Side-chain replacements in a minibinder against RNA 2',3'-cyclic phosphodiesterase

The starting design is a helical, 74-residue minibinder that lays its fourth helix across strands and loops of its target, RNA 2',3'-cyclic phosphodiesterase, with neighbouring helices and loops meeting the rim of the site.

Target sequence: MTRMFVAVVPPAEVVEHLEELLAPRRDAAAFRWSDPSQWHLTLAFAADVPERSLDDLDARLTRAAAKRHAFTLRVAGGGAFPHPDRARVLFGRLDADDDARTELDRLATSSRAALSRAGVRADGQRFRPHLTLGRLGHPENVTSWVRLLDAYRGPEWVVDEVALVASHLGEGPRGRPRHEVVASYDLSRPGGSSPS

Starting design: SPLELLKSGGLDFSEYVSDQIIQVLKEADENGLLKQALIKFSENADQLEDNQYNNAKLFIYEHPNIREVFEALD

A model of the two together, with the target as the first chain:
Amino acid sequence: MTRMFVAVVPPAEVVEHLEELLAPRRDAAAFRWSDPSQWHLTLAFAADVPERSLDDLDARLTRAAAKRHAFTLRVAGGGAFPHPDRARVLFGRLDADDDARTELDRLATSSRAALSRAGVRADGQRFRPHLTLGRLGHPENVTSWVRLLDAYRGPEWVVDEVALVASHLGEGPRGRPRHEVVASYDLSRPGGSSPS
Amino acid sequence: SPLELLKSGGLDFSEYVSDQIIQVLKEADENGLLKQALIKFSENADQLEDNQYNNAKLFIYEHPNIREVFEALD
Repeated sequence: MTRMFVAVVPPAEVVEHLEELLAPRRDAAAFRWSDPSQWHLTLAFAADVPERSLDDLDARLTRAAAKRHAFTLRVAGGGAFPHPDRARVLFGRLDADDDARTELDRLATSSRAALSRAGVRADGQRFRPHLTLGRLGHPENVTSWVRLLDAYRGPEWVVDEVALVASHLGEGPRGRPRHEVVASYDLSRPGGSSPS
Repeated sequence: SPLELLKSGGLDFSEYVSDQIIQVLKEADENGLLKQALIKFSENADQLEDNQYNNAKLFIYEHPNIREVFEALD
């Protein structure tokens, strides 16, 4: 029985670029900051994936990813949940053109469907693409942080794979979950066909 | 059931998708157990995946009666 999610994982160069903005400033706020090595964009989440479902899920995610063309994202802008004036979560926004946003939305839908069709309960809430940066234990006004992030435009990267990630409760930094990428699934090249 | 686990103190929100977490919060509110459910949510918070946490928080803050109880725990 394993907690799992399907995610886009930004490459090291994207992470490093955003860290140049954030690392010198982390002391200025009381965020419980997400570890940059575990930054991700969640596409689908399941709290309980039985071992017997893993082979079927793997096959379904392989097919779901292969039906999507690789697309370009960047981190640009920021936001806060539920609101910048009384925030509990600070996040980076994902910038994508219309075609990339369509591919991203379909990838999230297909990832959730892969879980459901493998007999696994998937999180059913609306897909809101975001990169979680930090959490607060009590509400704070983080409007200045959102403005800082709104001026940020990170490097573009090509999303050409998705990851299946296991979440190991209590094993990570400060007793938070440790993330383990257990598999990756390639998207198709733009305008191309699958290798034969 | 999640509500019976809440009453016994055995509920762990990390075991549920956000739809189920939200349903437990609604049922707890209807049954006079809202404060207990929100305490448990806060205790589990560090183990929640981003979608579990963010979707539950959005729900809490969209419902003023639930928000008021939650903020009183801070």

All structures and binding changes here are computed, and none is confirmed by measurement. Each mutant is compared with the parent, meaning the best design so far.

The first replacement is Q52→V in helix 4, where glutamine hydrogen-bonds to target R3 and rests against target F45. With this change, the complex is predicted to form far less readily. Valine still touches the target at F45, and now at D123, but it cannot make the bond to R3, which probably explains the loss.

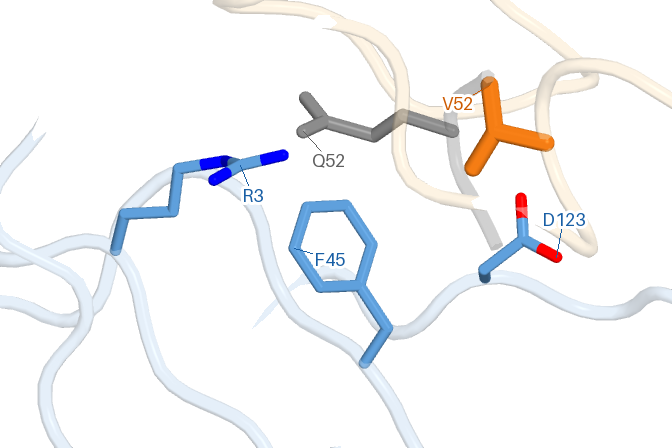
Q52→V beside target R3, F45 and D123, with the old side chain gray, the new one orange and target residues blue. Here and below, any dashes link polar atoms that lie close in one sampled model; the text follows the consensus of the predictions, so the two can differ.

D50→N alters an aspartate in the same helix that hydrogen-bonds to target T132 and forms a salt bridge with target R135. All told, this mutant is modelled to bind far more weakly. Asparagine touches T132 without bonding to it and offers R135 only a hydrogen bond. The two side chains are nearly the same shape, so charge is the likely difference.

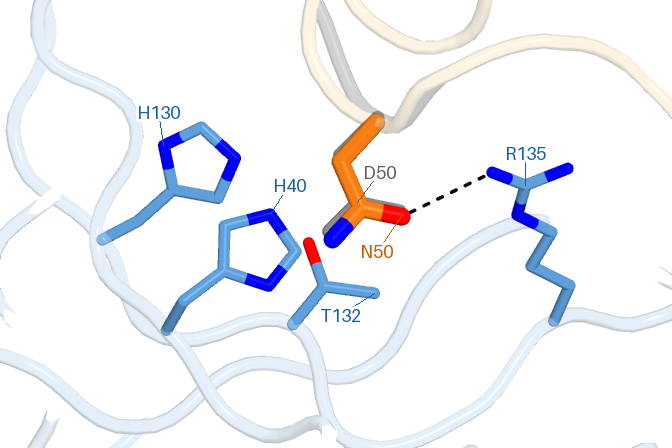
D50→N with target H40, H130, T132 and R135.

In helix 2, S18→K replaces a serine that bonds to target D123 through both backbone and side chain. The mutant is expected to bind far less avidly than the parent. It has no reliable placement on the target, so its contacts are unknown. Possibly a long lysine cannot reproduce serine's close hydrogen bond, despite its complementary charge.

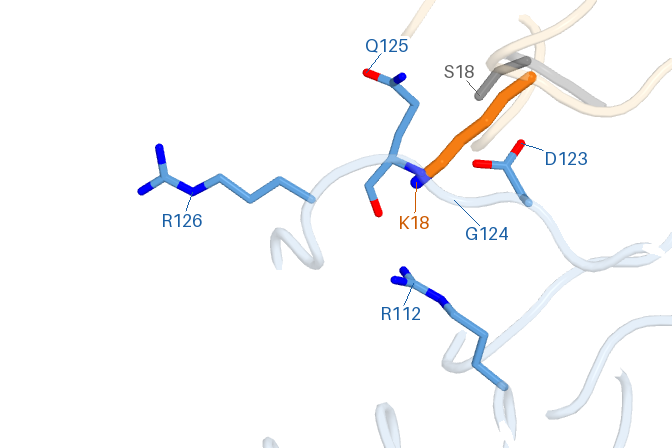
S18→K laid onto the parent's pose, near target D123, G124, Q125 and R126.

S18→N comes paired with N54→Q. The serine bonds to target D123, while the asparagine, in helix 4, lies against target F81 and V89 and bonds to target H130. With both replacements, the complex is predicted to form far less readily. Binder N18 keeps the backbone bond to D123 but not the side-chain one, and binder Q54 loses V89 and touches H130 without bonding. Either change could be responsible.

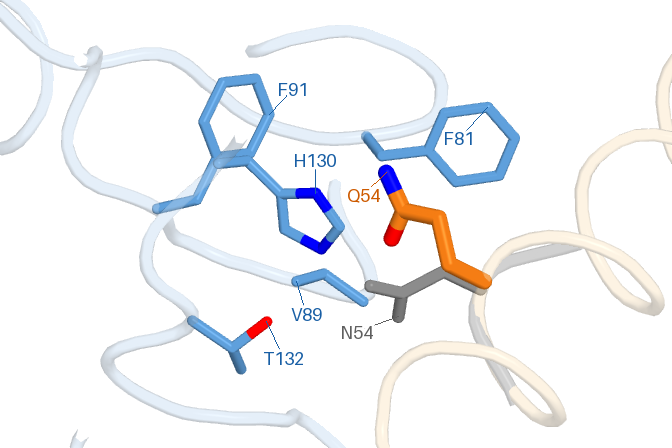
N54→Q among target F81, V89, F91, H130 and T132.

N51→I changes a helix 4 asparagine that touches target T42. Overall, this mutant is computed to bind more strongly, and it becomes the parent. Isoleucine reaches target F45 and D123 as well as T42, suggesting that a nonpolar side chain fills the space beside the aromatic ring better than an amide. Nearby, binder E49 trades its bond to target T42 for one to target S167 and a salt bridge with target R3.

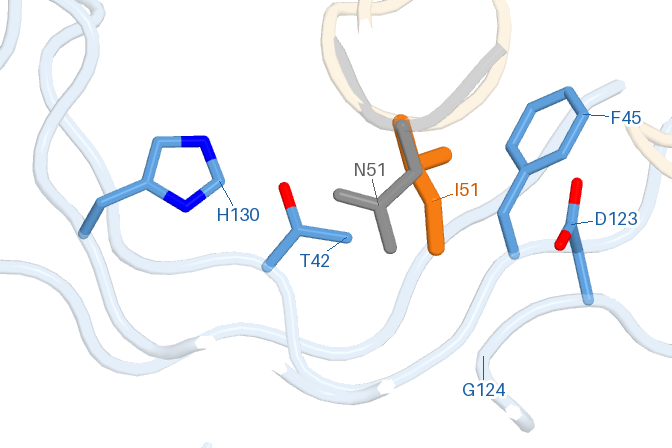
N51→I with target T42, F45 and D123.

One turn along, N55→K replaces a residue that only grazes target D123 and R128. The mutant is expected to bind less avidly than the parent. Lysine gains a salt bridge to D123 and a bond to the backbone of target G124, yet binder L58 loses contact with target F81, and binder D19 sits near the like-charged D123. Those shifts may outweigh the new bonds.

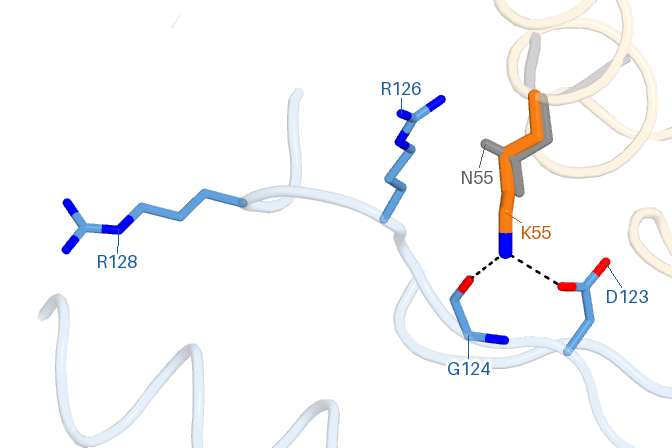
N55→K with target D123, G124, R126 and R128.

D50→R reverses the charge of the aspartate that touches target T132 and pairs with target R135. If the binder takes this replacement, the complex is predicted to form far less readily. No dependable bound arrangement emerges, but a bulky positive group would plausibly crowd the site and repel R135.

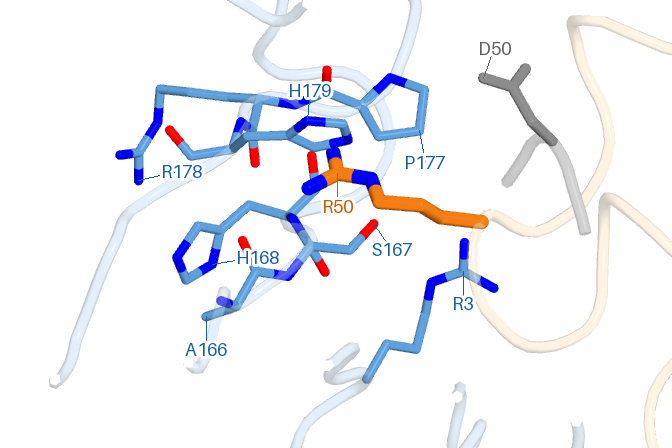
D50→R laid onto the parent's pose, with target R3, S167, P177 and H179.

Q52→F puts an aromatic ring in place of the glutamine that bonds to target R3 and lies against target F45. All told, modelled binding is far weaker, and the mutant cannot be positioned with confidence. Like valine, phenylalanine lacks the amide that bonds to R3, so hydrophobic contact alone seems insufficient here.

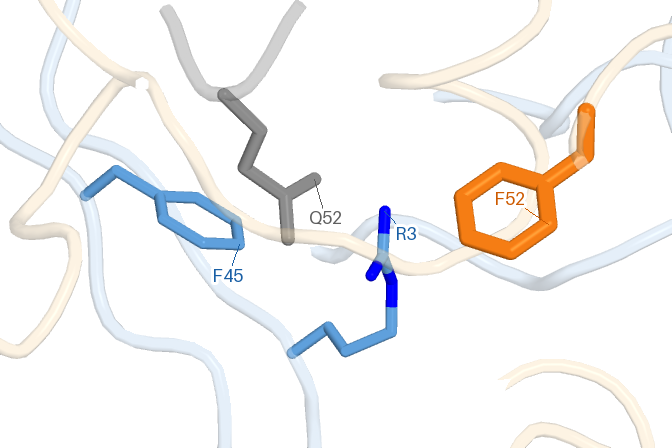
Q52→F laid onto the parent's pose, beside target R3 and F45.

S14→Q lengthens a loop residue that touches target L169 and bonds through its backbone to target R3. The mutant is expected to bind about as avidly as the parent, which stays in place. Glutamine keeps both contacts, presumably because a backbone bond asks little of the side chain.

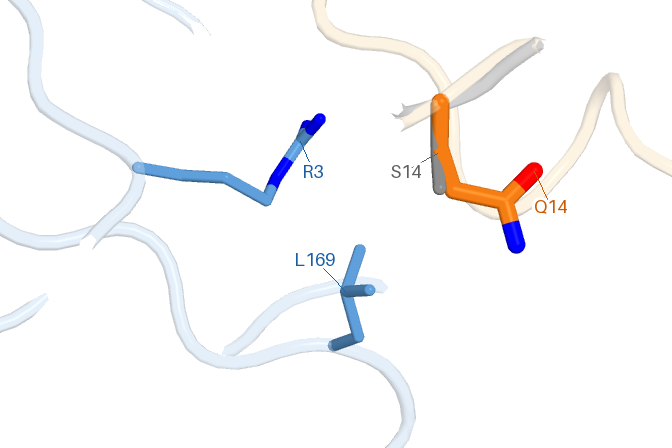
S14→Q with target R3 and L169.

D50→N is now made in the parent carrying I51, where the aspartate still meets target T132 and R135. The complex is predicted to form far less readily, this time with no trustworthy pose. The added packing at binder position 51 apparently cannot cover for the missing charge.

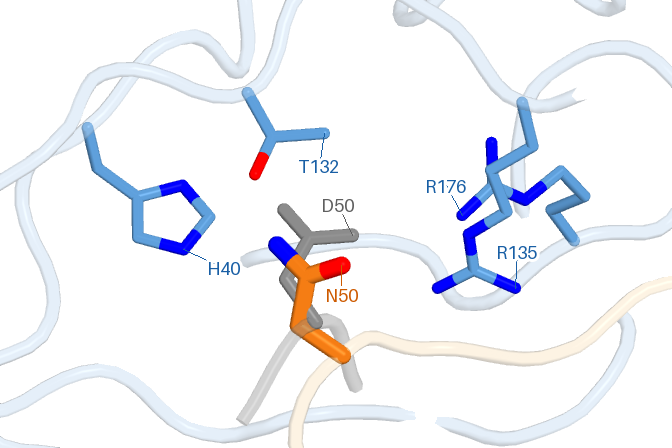
D50→N laid onto the parent's pose, with target H40, T132, R135 and R176.

Further along helix 4, Y61→K replaces a tyrosine that lies against target P82 and R88 and hydrogen-bonds to the latter. Overall, this mutant is computed to bind far more weakly. Lysine merely brushes P82. It probably suffers both from losing the ring's broad surface and from bringing positive charge toward an arginine.

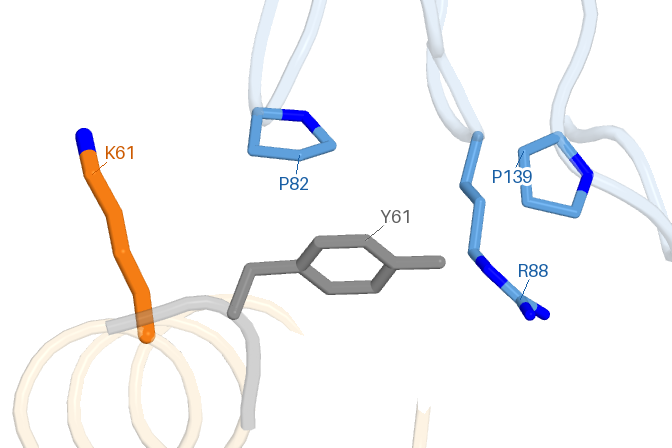
Y61→K with target P82, R88 and P139.

K57→I, also in helix 4, replaces a lysine that sits close to the likewise positive target R88. The mutant is expected to bind more avidly than the parent and is carried forward. Isoleucine rests against R88, so the gain likely comes from exchanging repulsion for contact with the arginine's long side chain. Binder E49 also shifts, now bonding to target H40 and T42.

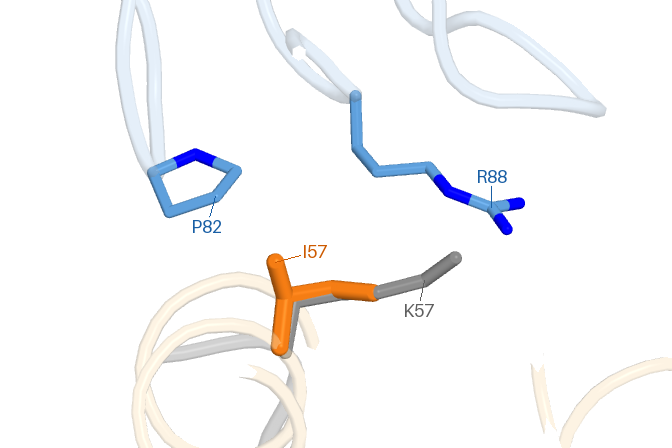
K57→I beside target P82 and R88.

In helix 5, E71→F changes a glutamate that forms a salt bridge with target R86 and touches target P139. With this replacement, the complex is predicted to form about as readily, and the parent is retained. Phenylalanine keeps only the P139 contact. Either this salt bridge contributes little, or the ring's packing makes up for it.

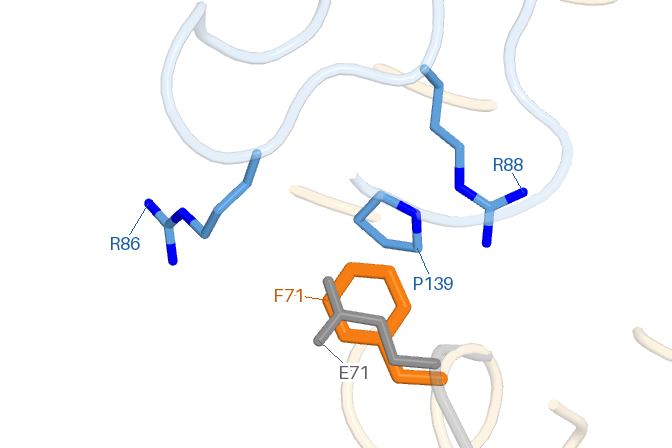
E71→F with target R86, R88 and P139.

E15→F alters a loop residue that hardly reaches target A47. All told, modelled binding is about the same, and the replacement is not kept. The ring settles against target R3 and L169, and the contacts do not explain why this brings no gain.

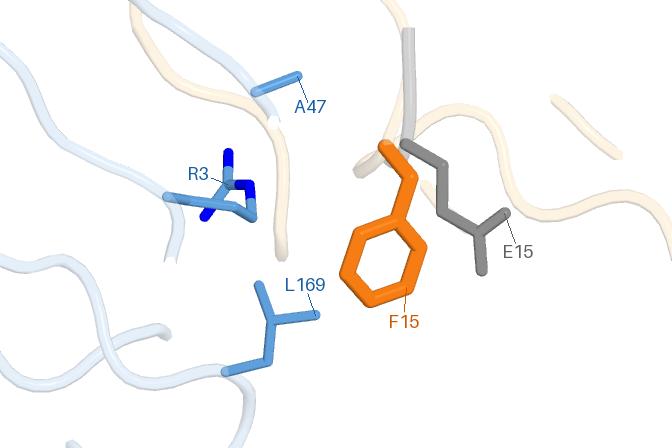
E15→F with target R3, A47 and L169.

Just before helix 4, E49→Y replaces a glutamate that nestles against target F5, T42 and F45 and bonds to target H40 and T42. The mutant is expected to bind less avidly than the parent. Tyrosine keeps those contacts, but binder D50 loses its salt bridge to target R135, and binder Y61 no longer rests on target R88. The larger ring may be nudging the helix out of position.

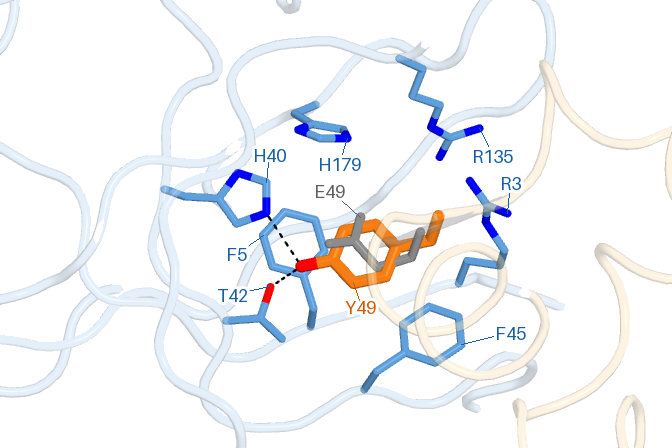
E49→Y among target F5, H40, T42, F45 and R135.

V17→T and S42→K come together. The valine, in a loop, touches target R121 and D123, while the serine, in helix 3, has no consistent partner. With both, the complex is predicted to form more readily, and both are kept. Threonine retains valine's contacts, lysine lands near the like-charged target R88, and binder D19 regains a bond to the backbone of target G124. Threonine may suit its charged neighbours better, but the contacts give no clear explanation, and neither replacement can be credited alone.

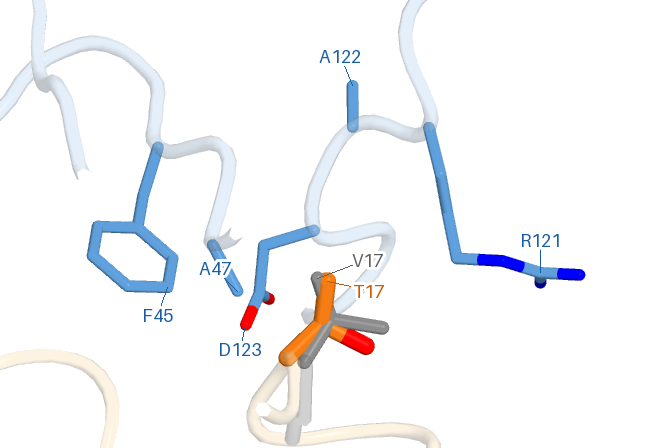
V17→T with target R121, A122 and D123.

The best design overall carries V17→T, S42→K, N51→I and K57→I. It is predicted to bind far better than the start, with a confidently modelled interface.

Final design: SPLELLKSGGLDFSEYTSDQIIQVLKEADENGLLKQALIKFKENADQLEDIQYNNAILFIYEHPNIREVFEALD

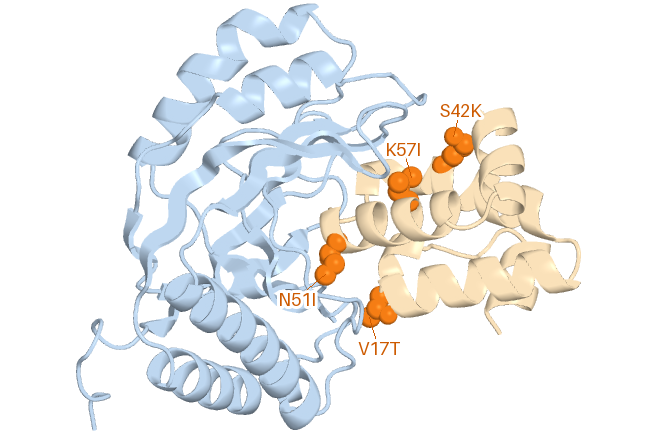
The final complex, with the target pale blue, the binder pale orange and the side chains changed from the start as orange spheres.

For this target, the predictions favor an interface carried by binder helix 4. Its polar anchors are a negative aspartate at position 50, facing target R135, and a hydrogen-bonding glutamine at 52, facing target R3. Packing comes from isoleucine at 51 beside target F45, and from isoleucine at 57 and tyrosine at 61 against target R88. Binder S18 and N54 appear worth keeping, although N54 is only changed alongside S18, and binder T17 and K42 are supported only as a pair. Binder positions 14, 15 and 71 tolerate the replacements tried.

The predictions argue against neutralizing or reversing the charge at binder position 50, making 52 hydrophobic, enlarging 49 to tyrosine, or placing lysine at 18, 55, 57 or 61. They favor added nonpolar contact where it leaves the polar anchors undisturbed.